Interviewer: How does a binder grip a surface where charged and polar side chains sit among exposed hydrophobic ones? That is the problem at this site on ribonuclease P protein component 1 from a TACK group archaeon.

The target: MSKQELLAVSEMIGLHTKIVESTNEEIITKNGIIIDETKSMFTLKTEAGDKKFPKENSKWEFDFKNEKIILDGNQIAKKPQDRWRIKI

The starting nanobody, numbered sequentially along its chain: QVQLVESGGGSVQAGGSLRLSCAASGSTFSFNHMGWYRQAPGKQRELVAAILRSGLTRYADFVKGRFTISRDNAKNTVYLQMNSLKPEDTAVYYCKALYYDYSDIDNIDEYWGQGTQVTVSS

Co-folded model of the target and the binder:
Amino acid sequence: MSKQELLAVSEMIGLHTKIVESTNEEIITKNGIIIDETKSMFTLKTEAGDKKFPKENSKWEFDFKNEKIILDGNQIAKKPQDRWRIKI
Amino acid sequence: QVQLVESGGGSVQAGGSLRLSCAASGSTFSFNHMGWYRQAPGKQRELVAAILRSGLTRYADFVKGRFTISRDNAKNTVYLQMNSLKPEDTAVYYCKALYYDYSDIDNIDEYWGQGTQVTVSS
């Protein structure tokens, strides 16, 4: 199982993430610790306060198991419990 | 070194169509983000459409399905098909591209074209 596959089924609350690509260029580089997750959104604790971002239309870089791993937000736009069940 | 060159602008009657092209030269790499912006006299420049290397797109609300952005990664070219044009679409249209490495995202290279005039008469 690749680290990308392992991350995709892992609990993401508590992980640091950064938007490294987006169709909305204004949110590129936004980052923080994930404090909440829904099907469509991450809520990040950022230096400017708690901010919600759509998962979709962005690529997200995670600090995971001492590596930087990039996931496509469109592939992880699922409820947290449904991501846990994905067979990779 | 890297130059973005727009073409396809011009004058058209309301309801007509134009196809804008923006070709990049002097680059051997693929851009992370390409897009079109427009600016009418006395107004701020605004996003029209954006497209990622993957083909994923975003459109401004005023587009309402009338415009289609596409890209040819092999040619480093982005296109804007503009249909059902209105006088309100009259503006200078600018091509924009971003290049960066994900591991060094604080160093985004931003490129702009010189712009191409679009004029829509009633």

Designer: It has to cover the hydrophobic patches while giving buried polar groups partners. Every structure and outcome here is computed, not measured.

Interviewer: The first design swaps leucine 52 to valine and arginine 58 to glutamine in CDR2, and leucine 98 to phenylalanine in CDR3. Leu52 lies against target Glu21, Ser22 and Thr23, Arg58 against Thr23 and Asn24, and Leu98 against Glu25. Which way does predicted affinity move?

Designer: Sharply downward, with no reliable docking. Shorter CDR2 side chains may lose their reach, but no swap is isolated. The start remains our reference, the design to beat.

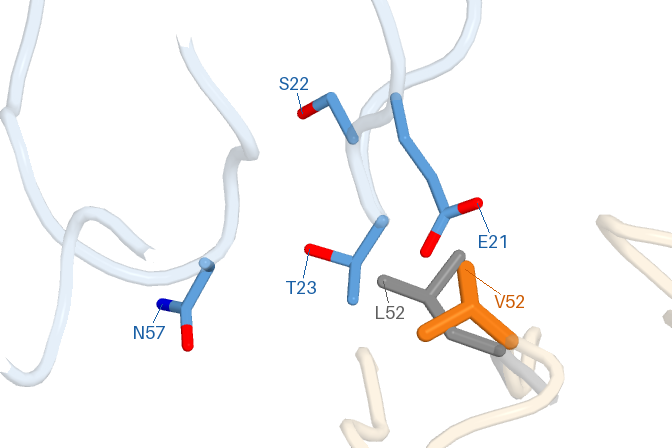
Leucine 52 to valine, overlaid on the reference pose near target Glu21 and Thr23, with old side chains gray, new ones orange and target residues blue. The close-ups each come from a single predicted structure, whose polar contacts are dashed; the text follows the consensus of the predictions, so the two can differ.

Interviewer: Next come leucine 52 to lysine, threonine 57 to aspartate and tyrosine 100 to arginine. Thr57 grazes target Thr23, and Tyr100 hydrogen-bonds to the target's Val20 backbone. Briefly, the effect on binding?

Designer: They are predicted to impair it badly, leaving the pose uncertain. Three new charges may be costly to shield from water.

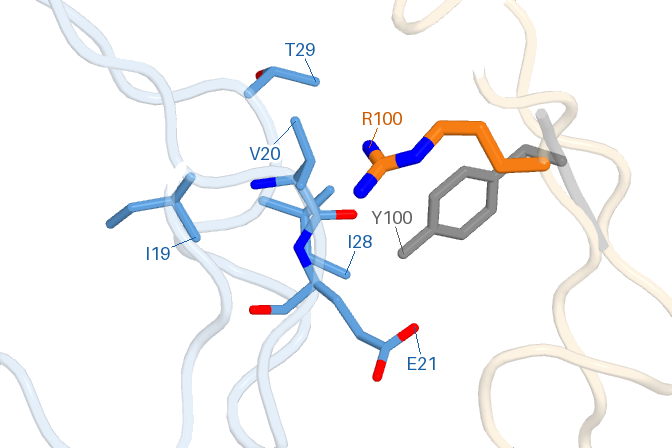
Tyrosine 100 to arginine, overlaid near target Val20 and Ile28.

Interviewer: Take leucine 52 to methionine, tyrosine 100 to arginine and tyrosine 102 to histidine. Tyr102 touches target Val20 and Ile70 and hydrogen-bonds to Glu21. Is affinity expected to increase?

Designer: No, a large decrease is expected, with no convincing complex. Losing both tyrosines may loosen CDR3's hold.

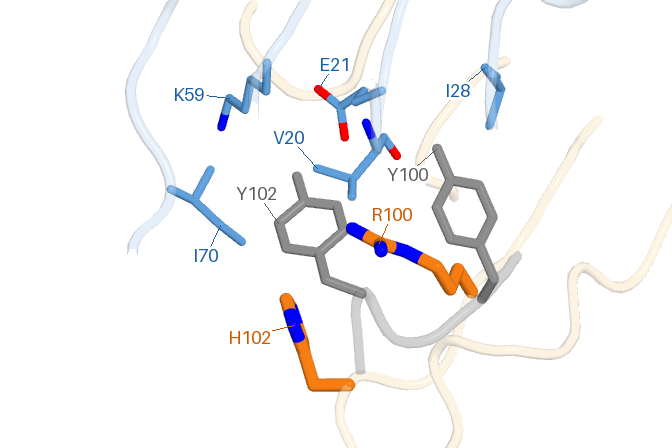
Tyrosine 102 to histidine and tyrosine 100 to arginine, overlaid near target Val20, Glu21 and Ile70.

Interviewer: Now histidine 33 to tryptophan in CDR1, leucine 56 to alanine and isoleucine 105 to proline. His33 touches target Thr23, Leu56 meets Thr23 and Asn57, and Ile105 covers Val20, Ile28 and Thr29. Which direction?

Designer: Upward; predicted affinity rises, and this becomes the reference. Trp33 hydrogen-bonds to the target's Thr23 backbone and reaches Glu25, which may outweigh the lighter contacts of Ala56 and Pro105. Binder Asp106 also gains a salt bridge to target Lys18, and Tyr102 trades target Val20 for Lys59.

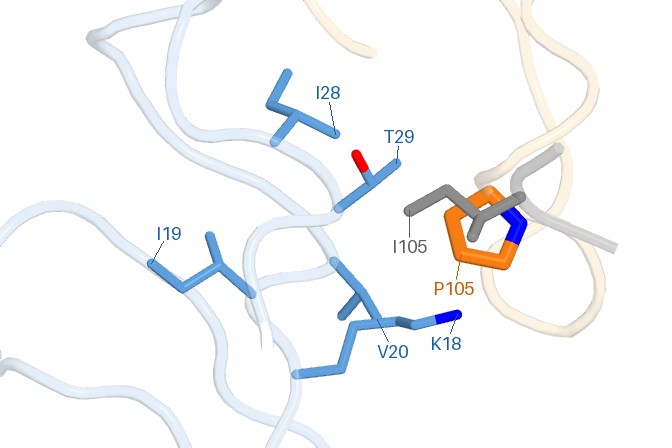
Isoleucine 105 to proline near target Val20, Ile28 and Thr29.

Interviewer: What do leucine 52 to arginine and arginine 58 to threonine, both beside target Thr23, do to binding?

Designer: They impair it severely in the prediction, and no trustworthy pose emerges. Moving the charge may disturb the fit around that threonine.

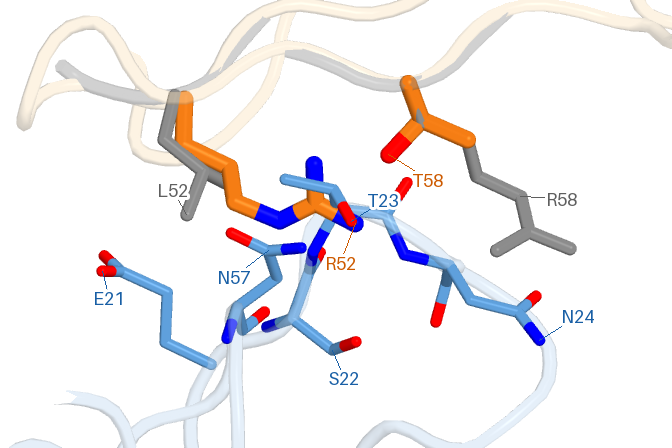
Leucine 52 to arginine and arginine 58 to threonine, overlaid near target Thr23 and Asn24.

Interviewer: Consider tryptophan 33 to tyrosine, lysine 96 to tyrosine and isoleucine 108 to valine. Trp33 holds target Thr23, Lys96 forms a salt bridge with Glu25, and Ile108 brushes Ile28. Should we expect an increase?

Designer: No, expect a steep decrease; the docking is unresolved. Tyrosine cannot replace lysine's charge opposite Glu25, which is one plausible cause.

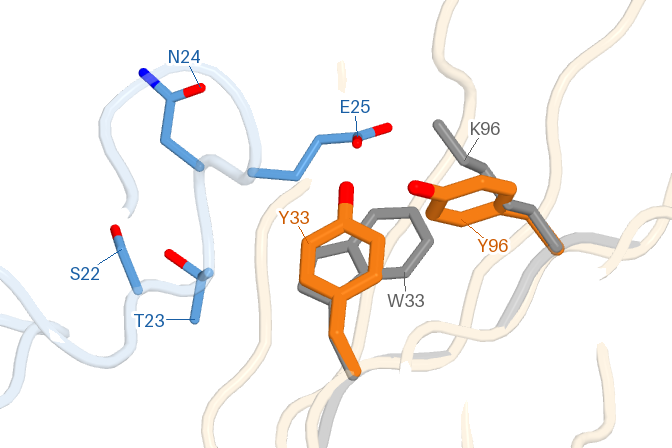
Tryptophan 33 to tyrosine and lysine 96 to tyrosine, overlaid near target Thr23 and Glu25.

Interviewer: And leucine 98 to phenylalanine, beside target Glu25, with tyrosine 102 to isoleucine, at target Glu21, Lys59 and Ile70? Up or down?

Designer: Predicted affinity falls a long way, without a dependable pose. Isoleucine has no hydroxyl to offer Glu21, and phenylalanine may crowd Glu25.

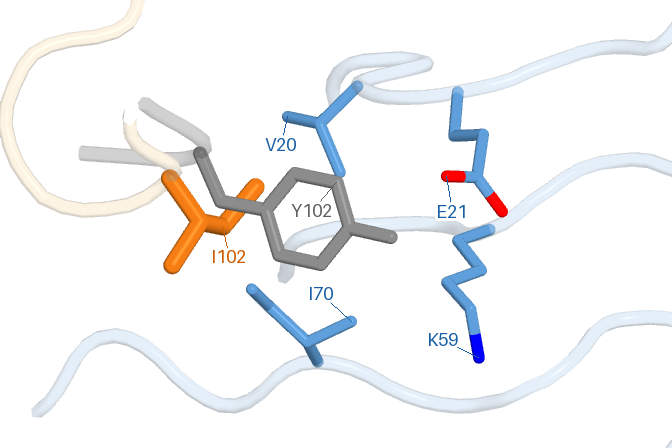
Tyrosine 102 to isoleucine, overlaid near target Glu21 and Ile70.

Interviewer: Then tyrosine 100 to proline, tyrosine 102 to lysine and aspartate 106 to serine. The old residues bond to target Val20, Glu21 and Lys18, respectively. The effect, briefly?

Designer: Modelled binding suffers greatly, and the nanobody finds no clear position. Three polar links are at stake, and proline may also bend the loop.

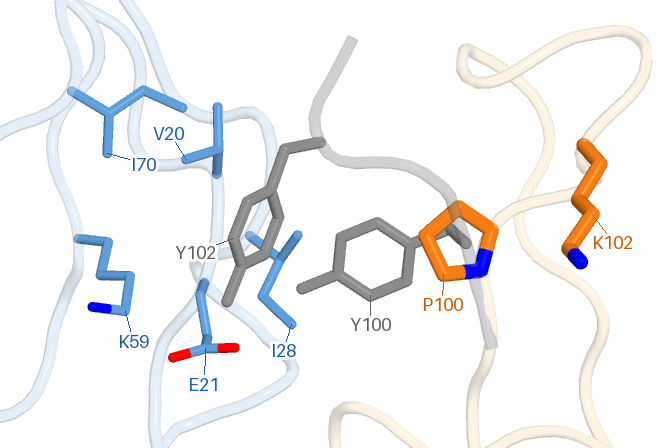
Tyrosine 102 to lysine and tyrosine 100 to proline, overlaid near target Val20 and Glu21.

Interviewer: Is a gain expected from tyrosine 102 to asparagine, proline 105 to threonine and aspartate 106 to tyrosine? Pro105 only skims target Lys18, Val20 and Thr29, while the other two hold Glu21 and Lys18.

Designer: No, a decrease is expected, though the complex still forms. Thr105 hydrogen-bonds to target Lys18, and it and Asn102 touch Val20. That apparently fails to repay the lost Glu21 bond, Ile70 contact and Lys18 salt bridge.

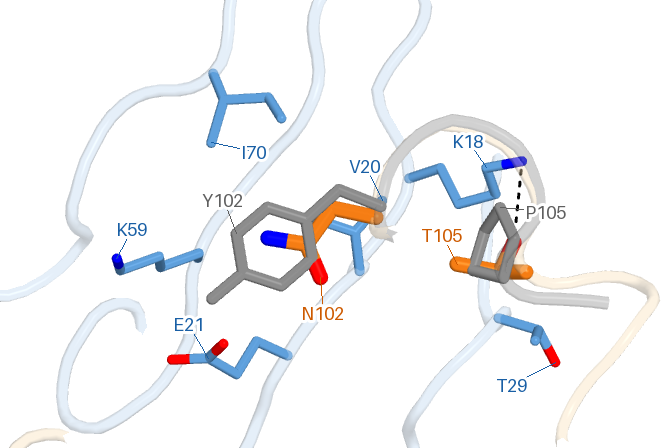
Tyrosine 102 to asparagine and proline 105 to threonine near target Lys18, Val20 and Glu21.

Interviewer: Where do arginine 58 to tyrosine and leucine 98 to tyrosine send affinity? The old side chains meet target Thr23 and Asn24, and Glu25, respectively.

Designer: Far downward in the prediction, with the placement in doubt. Rigid rings may fit poorly along this stretch.

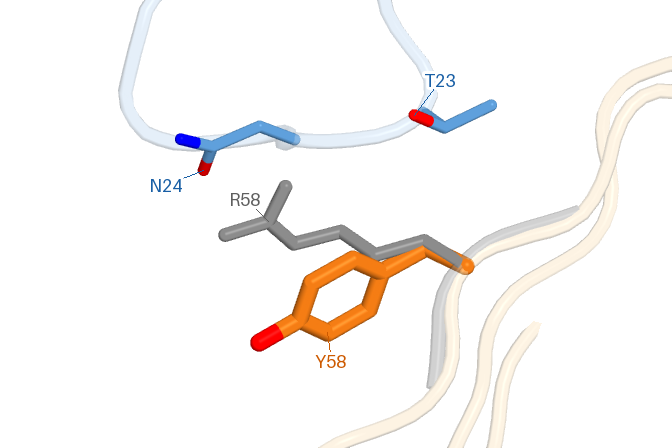
Arginine 58 to tyrosine, overlaid near target Thr23 and Asn24.

Interviewer: How about leucine 52 to phenylalanine, over target Glu21 to Thr23, and leucine 98 to valine, by Glu25?

Designer: Predicted binding is heavily impaired, with no credible arrangement. Both positions stay hydrophobic, so shape probably matters at one or both.

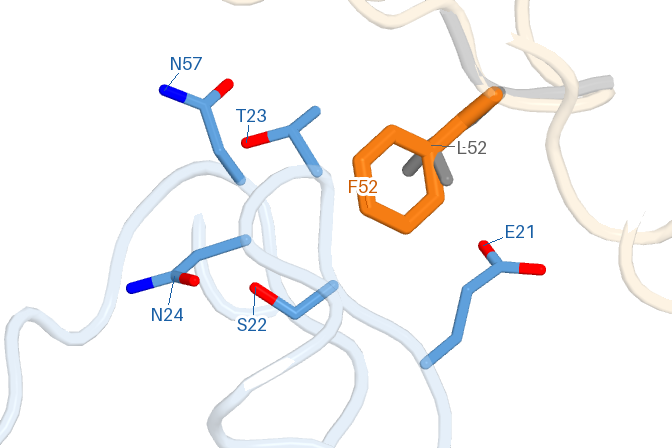
Leucine 52 to phenylalanine, overlaid near target Glu21, Ser22 and Thr23.

Interviewer: Do you expect an increase from proline 105 to isoleucine and isoleucine 108 to arginine? Both old residues make only glancing contact, near target Val20 and Ile28 respectively.

Designer: Yes, an increase is expected, and this is the new reference. The restored Ile105 covers target Val20, Ile28 and Thr29, Arg108 rests against Ile28, and Tyr102 returns from Lys59 to Val20. Better cover of this hydrophobic patch probably outweighs losing Asp106's salt bridge.

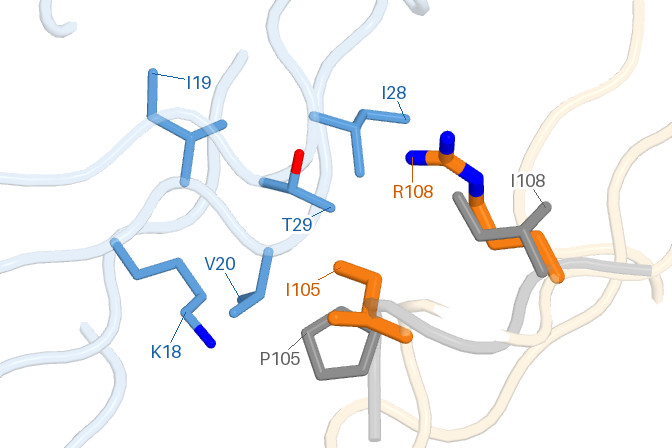
Proline 105 to isoleucine and isoleucine 108 to arginine near target Val20, Ile28 and Thr29.

Interviewer: Next, tyrosine 100 to arginine, aspartate 106 to glutamate and glutamate 110 to asparagine. Tyr100 bonds to target Val20, Asp106 now grazes Thr29, and Glu110 sits near the like-charged Glu25. Which way?

Designer: Strongly downward for computed affinity, and the pose is unsettled. Any relief of repulsion seems insufficient. Every design with Arg100 has fared badly, though always with other swaps.

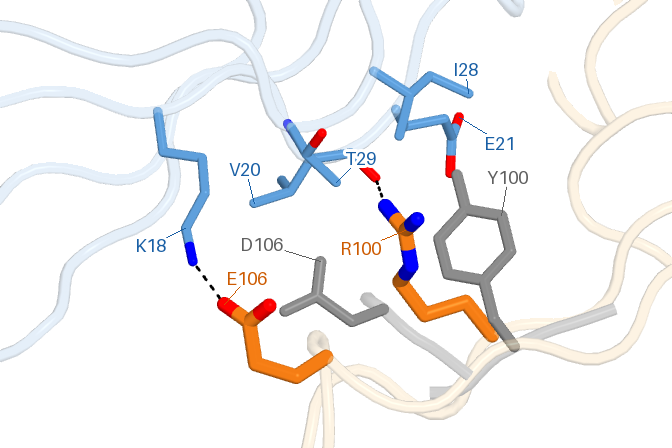
Tyrosine 100 to arginine and aspartate 106 to glutamate, overlaid near target Val20 and Thr29.

Interviewer: What about tryptophan 33 to leucine, alanine 50 to asparagine and leucine 52 to methionine? Trp33 bonds to the target's Thr23 backbone, Ala50 hardly reaches Thr23, and Leu52 spans Glu21 to Thr23.

Designer: They improve predicted binding and give us a new reference. Asn50 takes over the backbone bond, while Leu33 keeps contact with Glu25. Flexible Met52 retains leucine's contacts and adds target Asn57, Ser58 and Lys59. Binder Asn32 gains a hydrogen bond, and Arg53 a salt bridge, to target Glu21. The credit is shared, but methionine's earlier poor showing probably reflects the residues accompanying it.

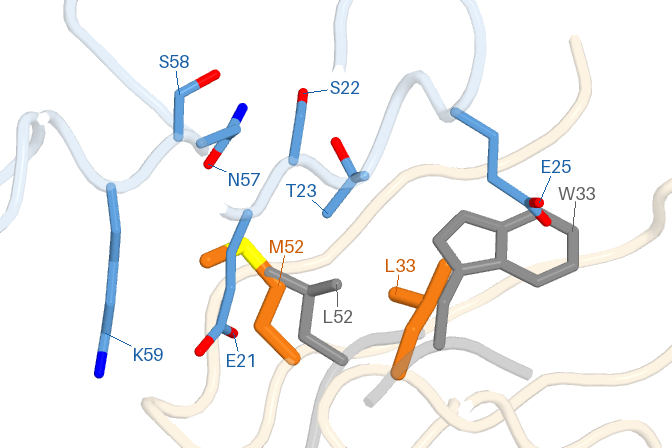
Leucine 52 to methionine and tryptophan 33 to leucine near target Thr23, Glu25 and Lys59.

Interviewer: Should asparagine 32 to glutamate, lysine 96 to arginine and aspartate 106 to glycine raise affinity? The old residues bond to target Glu21, pair with Glu25 and brush Thr29, respectively.

Designer: No, a large drop is expected, with no secure docking. Glu32 would face another acid, so repulsion is a likely contributor.

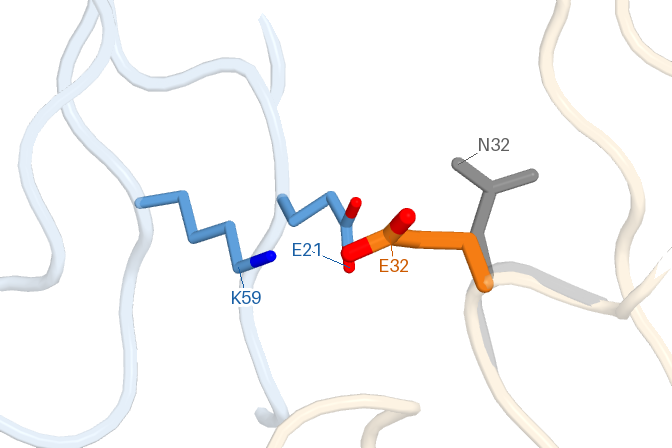
Asparagine 32 to glutamate, overlaid near target Glu21 and Lys59.

Interviewer: And the direction for asparagine 32 to aspartate, serine 54 to valine and arginine 108 to phenylalanine? Asn32 bonds to target Glu21, Ser54 skims Lys59 and Asp72, and Arg108 lies on Ile28.

Designer: Steeply downward, the prediction says, and the pose is again unreliable. Aspartate replaces a hydrogen-bond donor with a negative charge beside Glu21, though the other swaps may contribute.

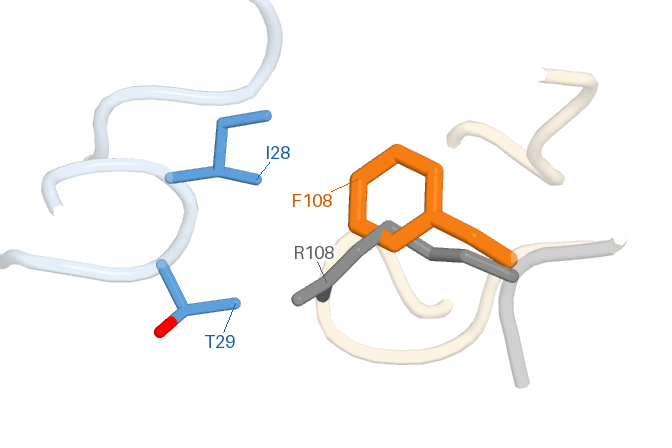
Arginine 108 to phenylalanine, overlaid near target Ile28 and Thr29.

Interviewer: Which design comes out best overall?

Designer: The one carrying Leu33, Asn50, Met52, Ala56 and Arg108. Its modelled interface is confident, and it is predicted to bind far better than the start.

Its sequence: QVQLVESGGGSVQAGGSLRLSCAASGSTFSFNLMGWYRQAPGKQRELVANIMRSGATRYADFVKGRFTISRDNAKNTVYLQMNSLKPEDTAVYYCKALYYDYSDIDNRDEYWGQGTQVTVSS

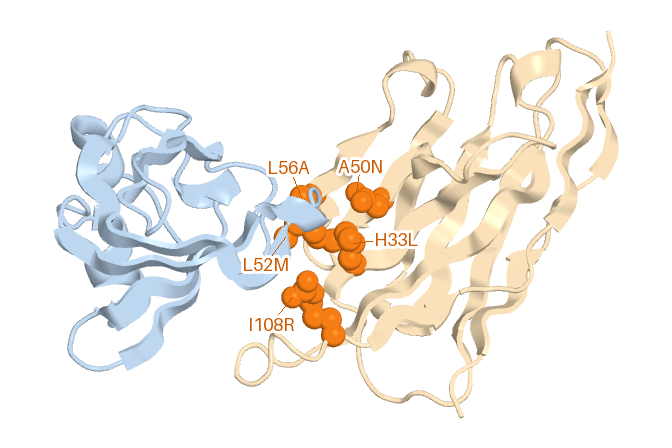
The whole final complex, with the target pale blue, the binder pale orange and side chains that differ from the start as orange spheres.

Interviewer: So what does this target want?

Designer: The predictions favor donors and positive charges around its two glutamates: binder Asn32, Arg53 and Tyr102 at Glu21, and framework Tyr37 and Lys96 at Glu25. They favor backbone hydrogen bonds, from Tyr100 to target Val20 and from Asn50 or Trp33 to target Thr23, with Arg58 reaching target Asn24. Binder position 52 suits methionine or leucine, 98 suits leucine, and Ile105 and Arg108 cover the target's patch around Val20 and Ile28.

They disfavor acids at binder position 32, charges at 52, rings at 52 or 98, and replacing Arg58, Lys96, Tyr100 or Tyr102. Since swaps always come in groups, each of those warnings is an inference.